# Reading the interface of a phosphatase minibinder

The target is a bacterial protein-tyrosine-phosphatase: MTRILFVCLGNICRSPMAEYLCRKMAAEQGIPLLTASAGTSGWHDGEGMHCGTAEVLESAGIAGNGFVSRQVRRSDFEDYDYLLAMDADNLAELERLFGRHPQKIFLITDLLADAAYDHVPDPWYTGRFNQTRDILTACCRVLLARLAAGQPLRSPSGEAAAGP

The starting design is an 86-residue minibinder: SGLPPEEQIAEMRRKIIAGEYTEEDLRRFVDELGGEPDPEDLFREAMGSIWDAVEDTEDPARKAAALKAAQRLLRLVQRKMRELRQ

In silico complex, binder last:
């Protein structure tokens, strides 16, 4: 079973949204997947997700109750097959902690062929939780298609894996 | 700049949509608003306003360029807030 950690700054807006959306989408497709999320900061440790994220999830039939935010920890490198960053600063912090591992630790938006968004915008600042949802849904769709095809999420050459 | 924060936001929004900004404009904006009381609230107001203006831009090439600028500004805002919280 593939294990994915989604990582943003605070673990209240973007990464919990990815965790729960991806989990629901994987279940709907019968794809075995473990999802979790964490923040590069400890600012919100112990808090629930942002209400804007909870509203997006609820509108998709997803209960987020029981979610508790936390900071990335050293054991996450071994506990997960992929650590997926929401933006370049999240990625830089993961690389500071764990080194460069471009097939395991990369920007989630690298899964998209489209260059319109080079990161997942932080709705804490934009106010646009539905935009964040749409970007993450597109990323998760590609992610799950590659898992279903038995492909790595990232090729050894740093290019997106071929298929489906 | 001497302008109130709301006027600074309006001017930055105009520059981004028109493609009339420089990297120095972005950094100065972030530094000046970062020096205000409650800078996070101002940054949320600024980014929300700018993002709305980008979405309202009809010309695809202008919208794409404005989106790139707005994404750059957001990264500078996030970095500034990380510095202020340390």
């Amino acid at each position: 079973m593939t294990r994915i950690l989604f990582v943003c700054l605070g673990n209240i807006c973007r990464s919990p949204m990815a965790e729960y959306l991806c989990r629901k989408m994987a279940a709907e497709q019968g794809i075995p997947l473990l999802t979790a999320s964490a923040g590069t900061s400890g600012w919100h440790d112990g808090e629930g997700m942002h209400c804007g994220t909870a509203e997006v999830l609820e509108s998709a039939g997803i209960a987020g109750n029981g979610f508790v935010s936390r900071q990335v920890r050293r054991s996450d490198f071994e506990d997960y097959d992929y650590l997926l960053a929401m933006d370049a600063d999240n990625l830089a912090e993961l690389e500071r902690l764990f080194g460069r591992h471009p097939q395991k630790i990369f920007l989630i938006t690298d899964l998209l062929a489209d260059a319109a968004y080079d990161h997942v915008p932080d709705p804490w600042y934009t106010g646009r939780f539905n935009q964040t949802r749409d970007i993450l849904t597109a990323c998760c769709r590609v992610l799950l298609a590659r898992l279903a095809a038995g492909q790595p999420l990232r090729s050894p050459s740093g290019e997106a894996a071929a298929g489906p | 700049s001497g302008l109130p924060p709301e006027e600074q936001i309006a001017e930055m929004r105009r520059k981004i949509i028109a493609g009339e900004y420089t990297e120095e404009d972005l950094r100065r904006f972030v530094d000046e608003l970062g020096g205000e009381p409650d800078p996070e609230d101002l940054f949320r107001e600024a980014m929300g306003s700018i993002w709305d203006a980008v979405e309202d831009t009809e010309d695809p090439a202008r919208k794409a360029a404005a989106l790139k600028a707005a994404q750059r500004l957001l990264r500078l805002v996030q970095r500034k807030m990380r510095e202020l919280r340390q």

The binder lays its third and fourth helices across a surface of target helices and loops. At the centre is the target's Y125, surrounded by binder side chains including F43, M47, L74 and V77. Helix 3 also reaches the target's W124, T126, R128 and Q131, while helix 4 runs along the target loop from A116 to D122 and on to D89, L9 and W43.

All structures and binding effects here are computed, and none has been measured at the bench. Each mutant is compared with its parent sequence, the best design up to that point.

## Q71N and R85W

Both swaps sit on helix 4. Q71 hydrogen-bonds to the target's H119 and to the backbone of A116 and D118, while R85 rests against the target's W43.

The mutant is predicted to bind far worse and is dropped. W85 still meets W43, but N71 only grazes the target's D118 and P121. Asparagine is one methylene shorter than glutamine and probably cannot reach the same partners, although either swap could contribute to the loss.

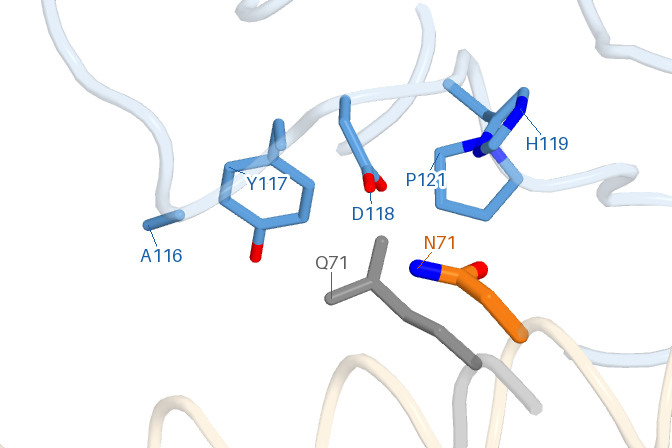
Q71N beside target residues A116, Y117, D118, H119 and P121, with the old side chain gray, the new one orange and the target blue. Each close-up shows one of several predicted models, with close polar atoms joined by dashes; the text goes by what most predictions agree on, which may be fewer bonds.

## W51F

On helix 3, W51 lies against the target's P121 and T126 and hydrogen-bonds to its Q131.

Predicted affinity is much lower with phenylalanine, so the parent sequence stays. The mutant cannot be placed reliably on the target, leaving no contacts to read. The smaller ring and the missing indole NH are plausible causes.

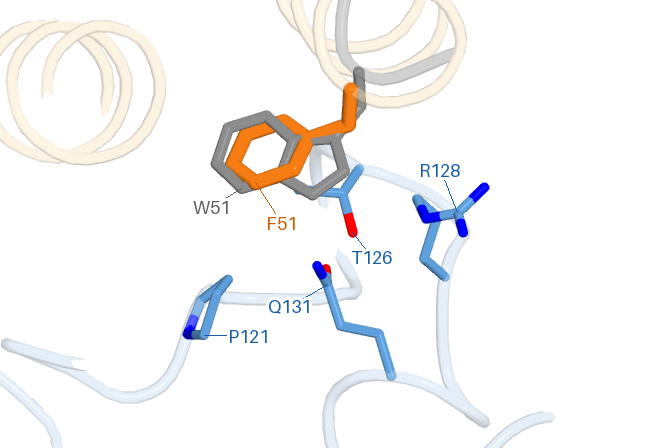
W51F with target residues P121, T126, R128 and Q131.

## M47F and R85D

M47, on helix 3, touches the target's Y125, and R85, at the end of helix 4, touches its W43.

Together these swaps are predicted to weaken binding sharply, and neither is kept. No dependable bound arrangement emerges. A rigid phenyl ring might crowd Y125, and a short aspartate might fail to cover W43, but the effects cannot be separated.

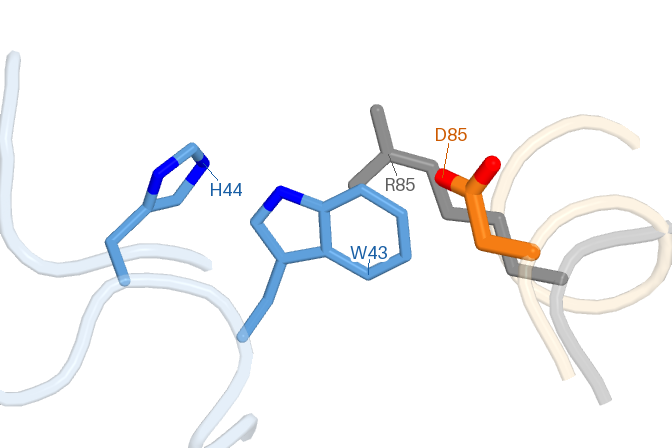
R85D with target residues W43 and H44.

## W51F and R82Y

Here the swap of W51, the partner of the target's Q131, comes with one on helix 4. R82 touches the target's L9 and forms a salt bridge with its D89.

The pair underperforms in silico and is set aside. F51 contacts the target's P121, T126 and R128 without bonding to Q131, and Y82 moves onto W43. The binder's E40, E55 and Q71 also lose hydrogen bonds. The setback is milder than with W51F alone, suggesting that the tyrosine partly compensates.

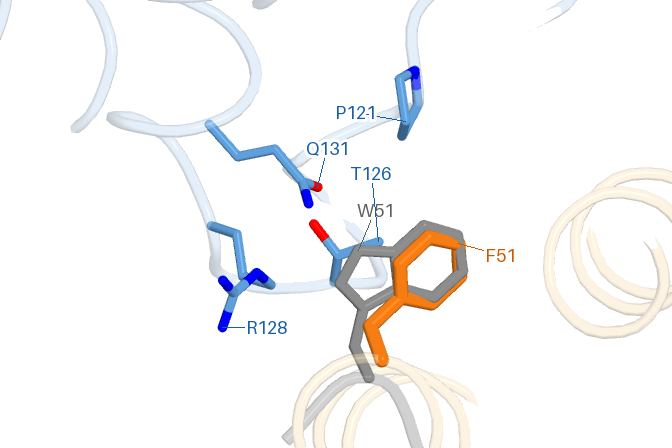
W51F and the target's P121, T126, R128 and Q131.

## M47I and R82Y

This mutant replaces M47, which leans on the target's Y125, along with R82, the neighbour of its L9 and D89.

It is predicted to bind better and becomes the parent sequence. I47 keeps Y125 and adds the target's T126, while Y82 gives up the salt bridge to lie against L9 and W43. A branched side chain may fit more snugly at 47, and an aromatic ring should suit that nonpolar patch at 82. The credit belongs to the pair.

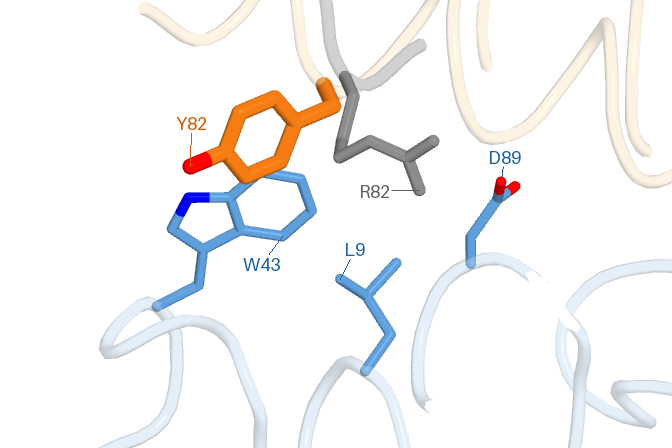
R82Y with target residues L9, W43 and D89.

## W51F in the I47, Y82 background

In the updated parent sequence, W51 contacts the target's P121, T126 and R128 and still bonds to Q131.

The swap is predicted to weaken binding greatly, and tryptophan stays. F51 holds only P121 and T126. The indole apparently does two jobs, covering a broad surface and donating a hydrogen bond, and phenylalanine manages just part of the first.

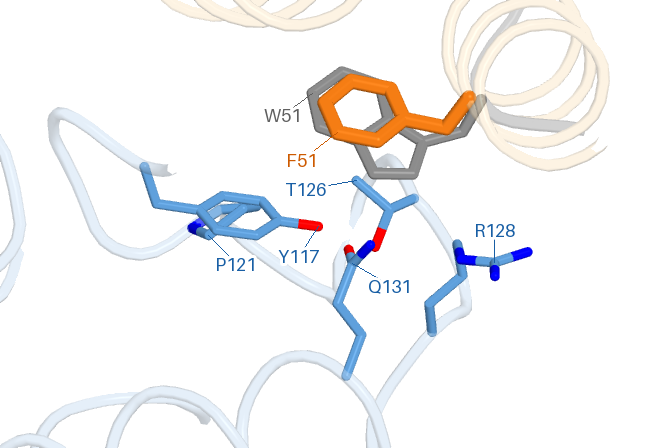
W51F among target residues Y117, P121, T126, R128 and Q131.

## R85E

This swap reverses the charge of R85, which lies against the target's W43.

Predicted affinity is lower, so arginine is retained. E85 scarcely reaches W43, and the binder's E40 loses its hydrogen bond to the target's Y125. A long, cationic side chain probably suits the electron-rich indole better than a carboxylate does.

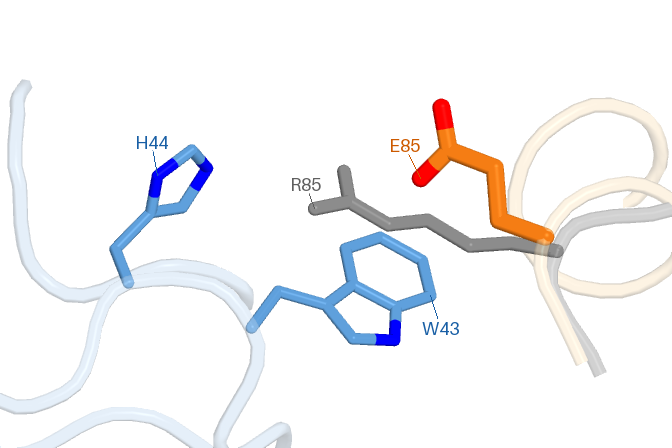
R85E beside target residues W43 and H44.

## I47T and L74V

I47 on helix 3 and L74 on helix 4 both press on the target's Y125, with I47 also touching T126 and L74 touching P121.

The mutant underperforms badly in silico and is discarded. T47 keeps Y125 and bonds to its backbone but loses T126. V74 makes only glancing contacts, and the binder's F43 comes off Y125. The nonpolar enclosure of that tyrosine seems to loosen, at a cost the new hydrogen bond does not repay.

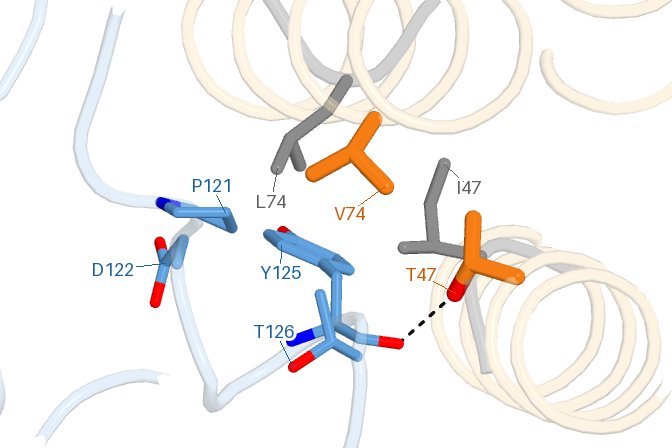
L74V and I47T with target residues P121, D122, Y125 and T126.

## D52N and Y82H

D52, on helix 3, forms a salt bridge with the target's R128, and Y82 covers its L9 and W43.

This combination is predicted to bind worse, leaving the parent sequence in place. N52 still hydrogen-bonds to R128, but without a charge, and H82 merely brushes L9 and W43. The bond from the binder's E40 to Y125 also goes. Both the lost ion pair and the smaller, more polar ring may matter.

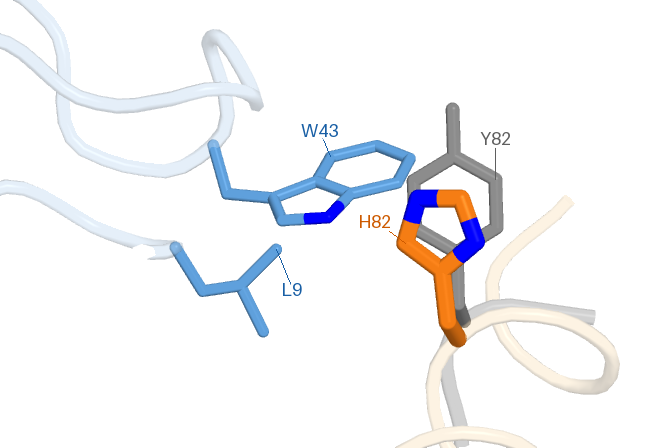
Y82H with target residues L9 and W43.

## E23D and Q78H

E23 sits on helix 2 and has no lasting contact with the target. Q78, on helix 4, hydrogen-bonds to the target's D122 and touches Y125.

The mutant outperforms the parent sequence in silico, and both swaps carry forward. D23 remains outside the interface, while H78 preserves the glutamine's contacts and adds packing against D122. Elsewhere, the binder's W51 and E55 pick up the target's Y117, and L74 loses P121. Histidine, offering a flat ring as well as a hydrogen bond, is the likelier contributor, though it is not tested alone.

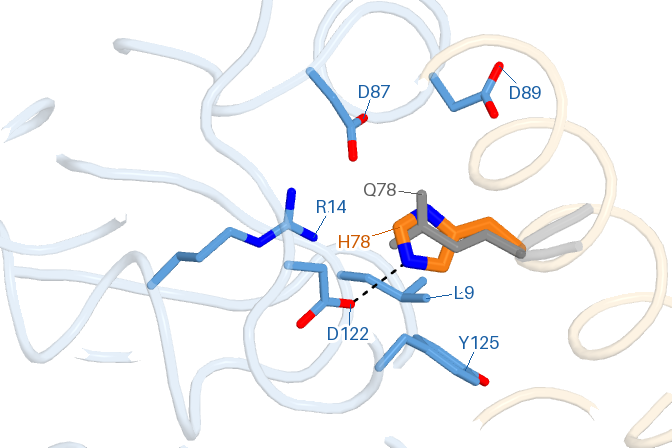
Q78H among target residues L9, R14, D87, D89, D122 and Y125.

## L67I

L67, on helix 4, sits against A116 and Y117 of the target loop.

Isoleucine is predicted to strengthen binding and joins the parent sequence. It touches the same two residues, but the binder's W51 gains a hydrogen bond to Y117, and Q71 gains one to the backbone of the target's H119. Moving the side-chain branch may let the loop settle more favorably against the binder.

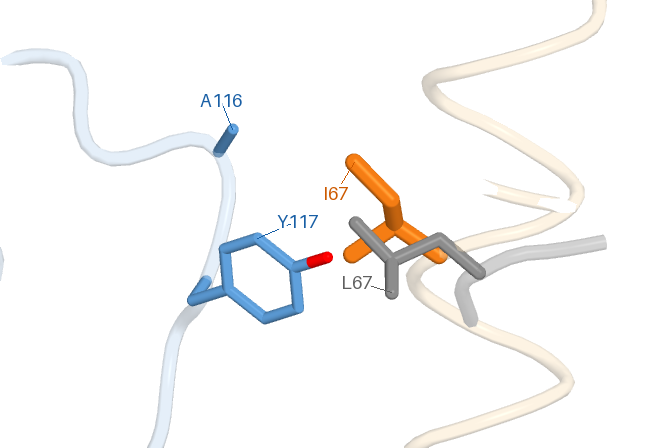
L67I with target residues A116 and Y117.

## E40T

E40, on helix 3, both packs against and hydrogen-bonds to the target's W124 and Y125.

Predicted affinity is essentially unchanged, and the swap is not adopted. T40 retains only the packing against W124, which suggests that the glutamate's hydrogen bonds bring little net benefit, perhaps because water competes for them.

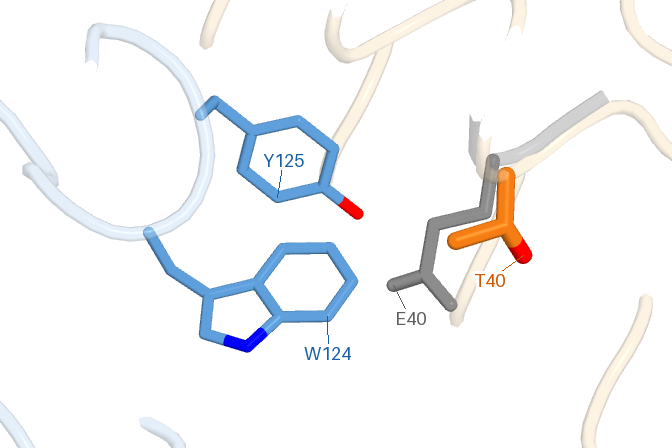
E40T with target residues W124 and Y125.

## L74M and R75M

Of these helix 4 neighbours, L74 touches the target's Y125, and R75 forms a salt bridge with its D89.

The double methionine mutant performs about equally in silico, so the parent sequence stands. M74 reaches the target's D122 as well as Y125, and M75 lies against A88 and D89. The binder's Q71 gains loop contacts, while W51 loses its bond to Y117. Added packing may offset the lost polar interactions.

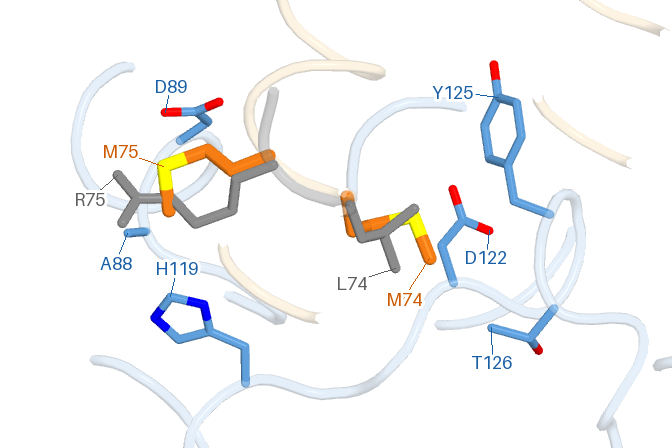
R75M and L74M with target residues A88, D89, H119, D122, Y125 and T126.

## E40L and R85V

Two charged residues become nonpolar here: E40, which bonds to the target's W124 and Y125, and R85, which meets its W43.

The mutant is predicted to bind much worse and is not kept. Both new side chains touch the same partners as before, though L40 cannot form the hydrogen bonds. The contacts do not explain so large a drop. Since E40T is tolerated and R85E is not, losing the arginine is a reasonable suspect, but leucine may carry its own cost.

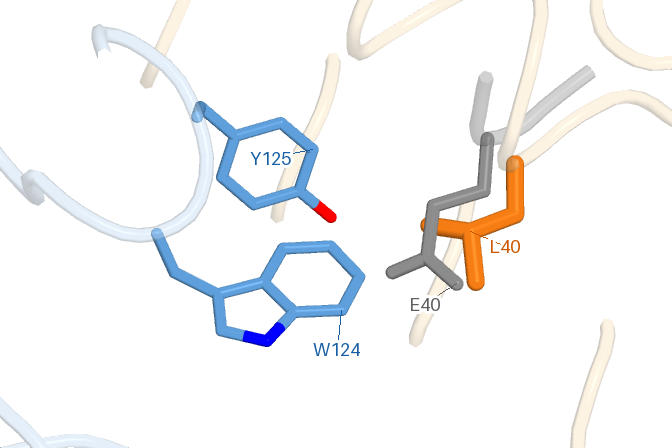
E40L beside target residues W124 and Y125.

## I67V

Valine trims one carbon from I67, which contacts the target's A116 and Y117.

Predicted binding stays about level, and isoleucine remains. V67 touches only Y117. Meanwhile the binder's G48 and Q71 gain hydrogen bonds to the backbone of the target's Y125 and D118, respectively, and Y82 regains a contact with L9. These adjustments may balance the lost packing.

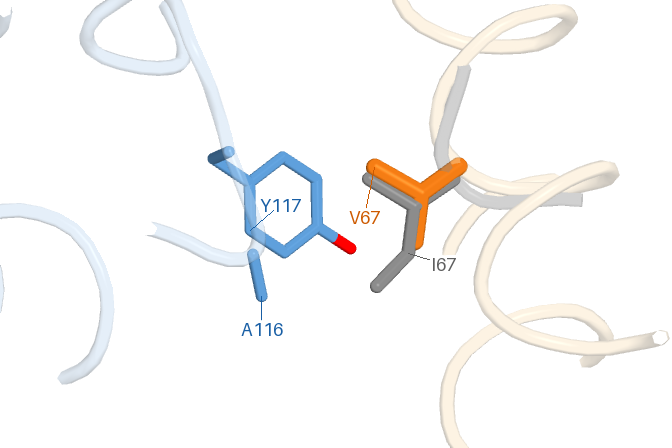
I67V with target residues A116 and Y117.

## The design with E23D, M47I, L67I, Q78H and R82Y

The best design overall is the one reached with L67I: SGLPPEEQIAEMRRKIIAGEYTDEDLRRFVDELGGEPDPEDLFREAIGSIWDAVEDTEDPARKAAAIKAAQRLLRLVHRKMYELRQ

It is predicted to bind far better than the starting design, and its interface is modelled with confidence.

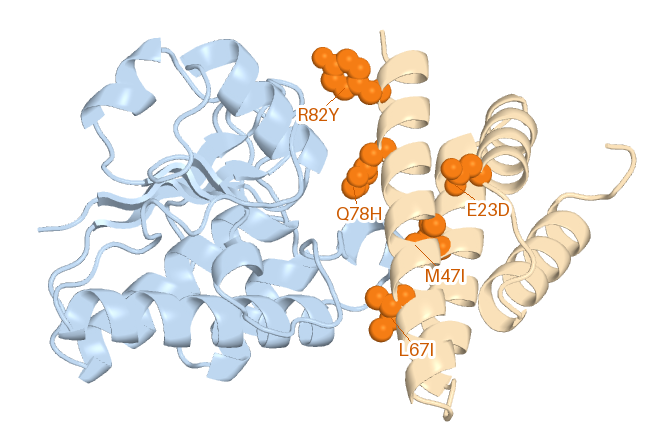
The whole final complex, with the target pale blue, the binder pale orange and the side chains that differ from the start as orange spheres.

## What this target wants from a binder

The predictions favor a close, largely nonpolar enclosure of the target's Y125, built from the binder's F43, R44, I47, L74 and V77, with H78 bridging to the target's D122. Methionine at 74 is tolerated alongside R75M, whereas shrinking 47 and 74 together is costly, as is the mutant carrying F47.

They also favor tryptophan at 51, where it spans the target's P121, T126 and R128 and bonds to Y117 and Q131; phenylalanine falls short in every background tried. Along the target loop, the preference is for a beta-branched residue at 67 and probably the full reach of glutamine at 71. The target's W43 appears best served by tyrosine at 82 and arginine at 85, and its R128 by an acid at 52, although the evidence at 52, 71 and 82 comes from paired swaps.

Positions 40 and 75 show some latitude. The changes to avoid, on these predictions, are removing the indole at 51, loosening the packing around the target's Y125 and placing an acid next to its W43.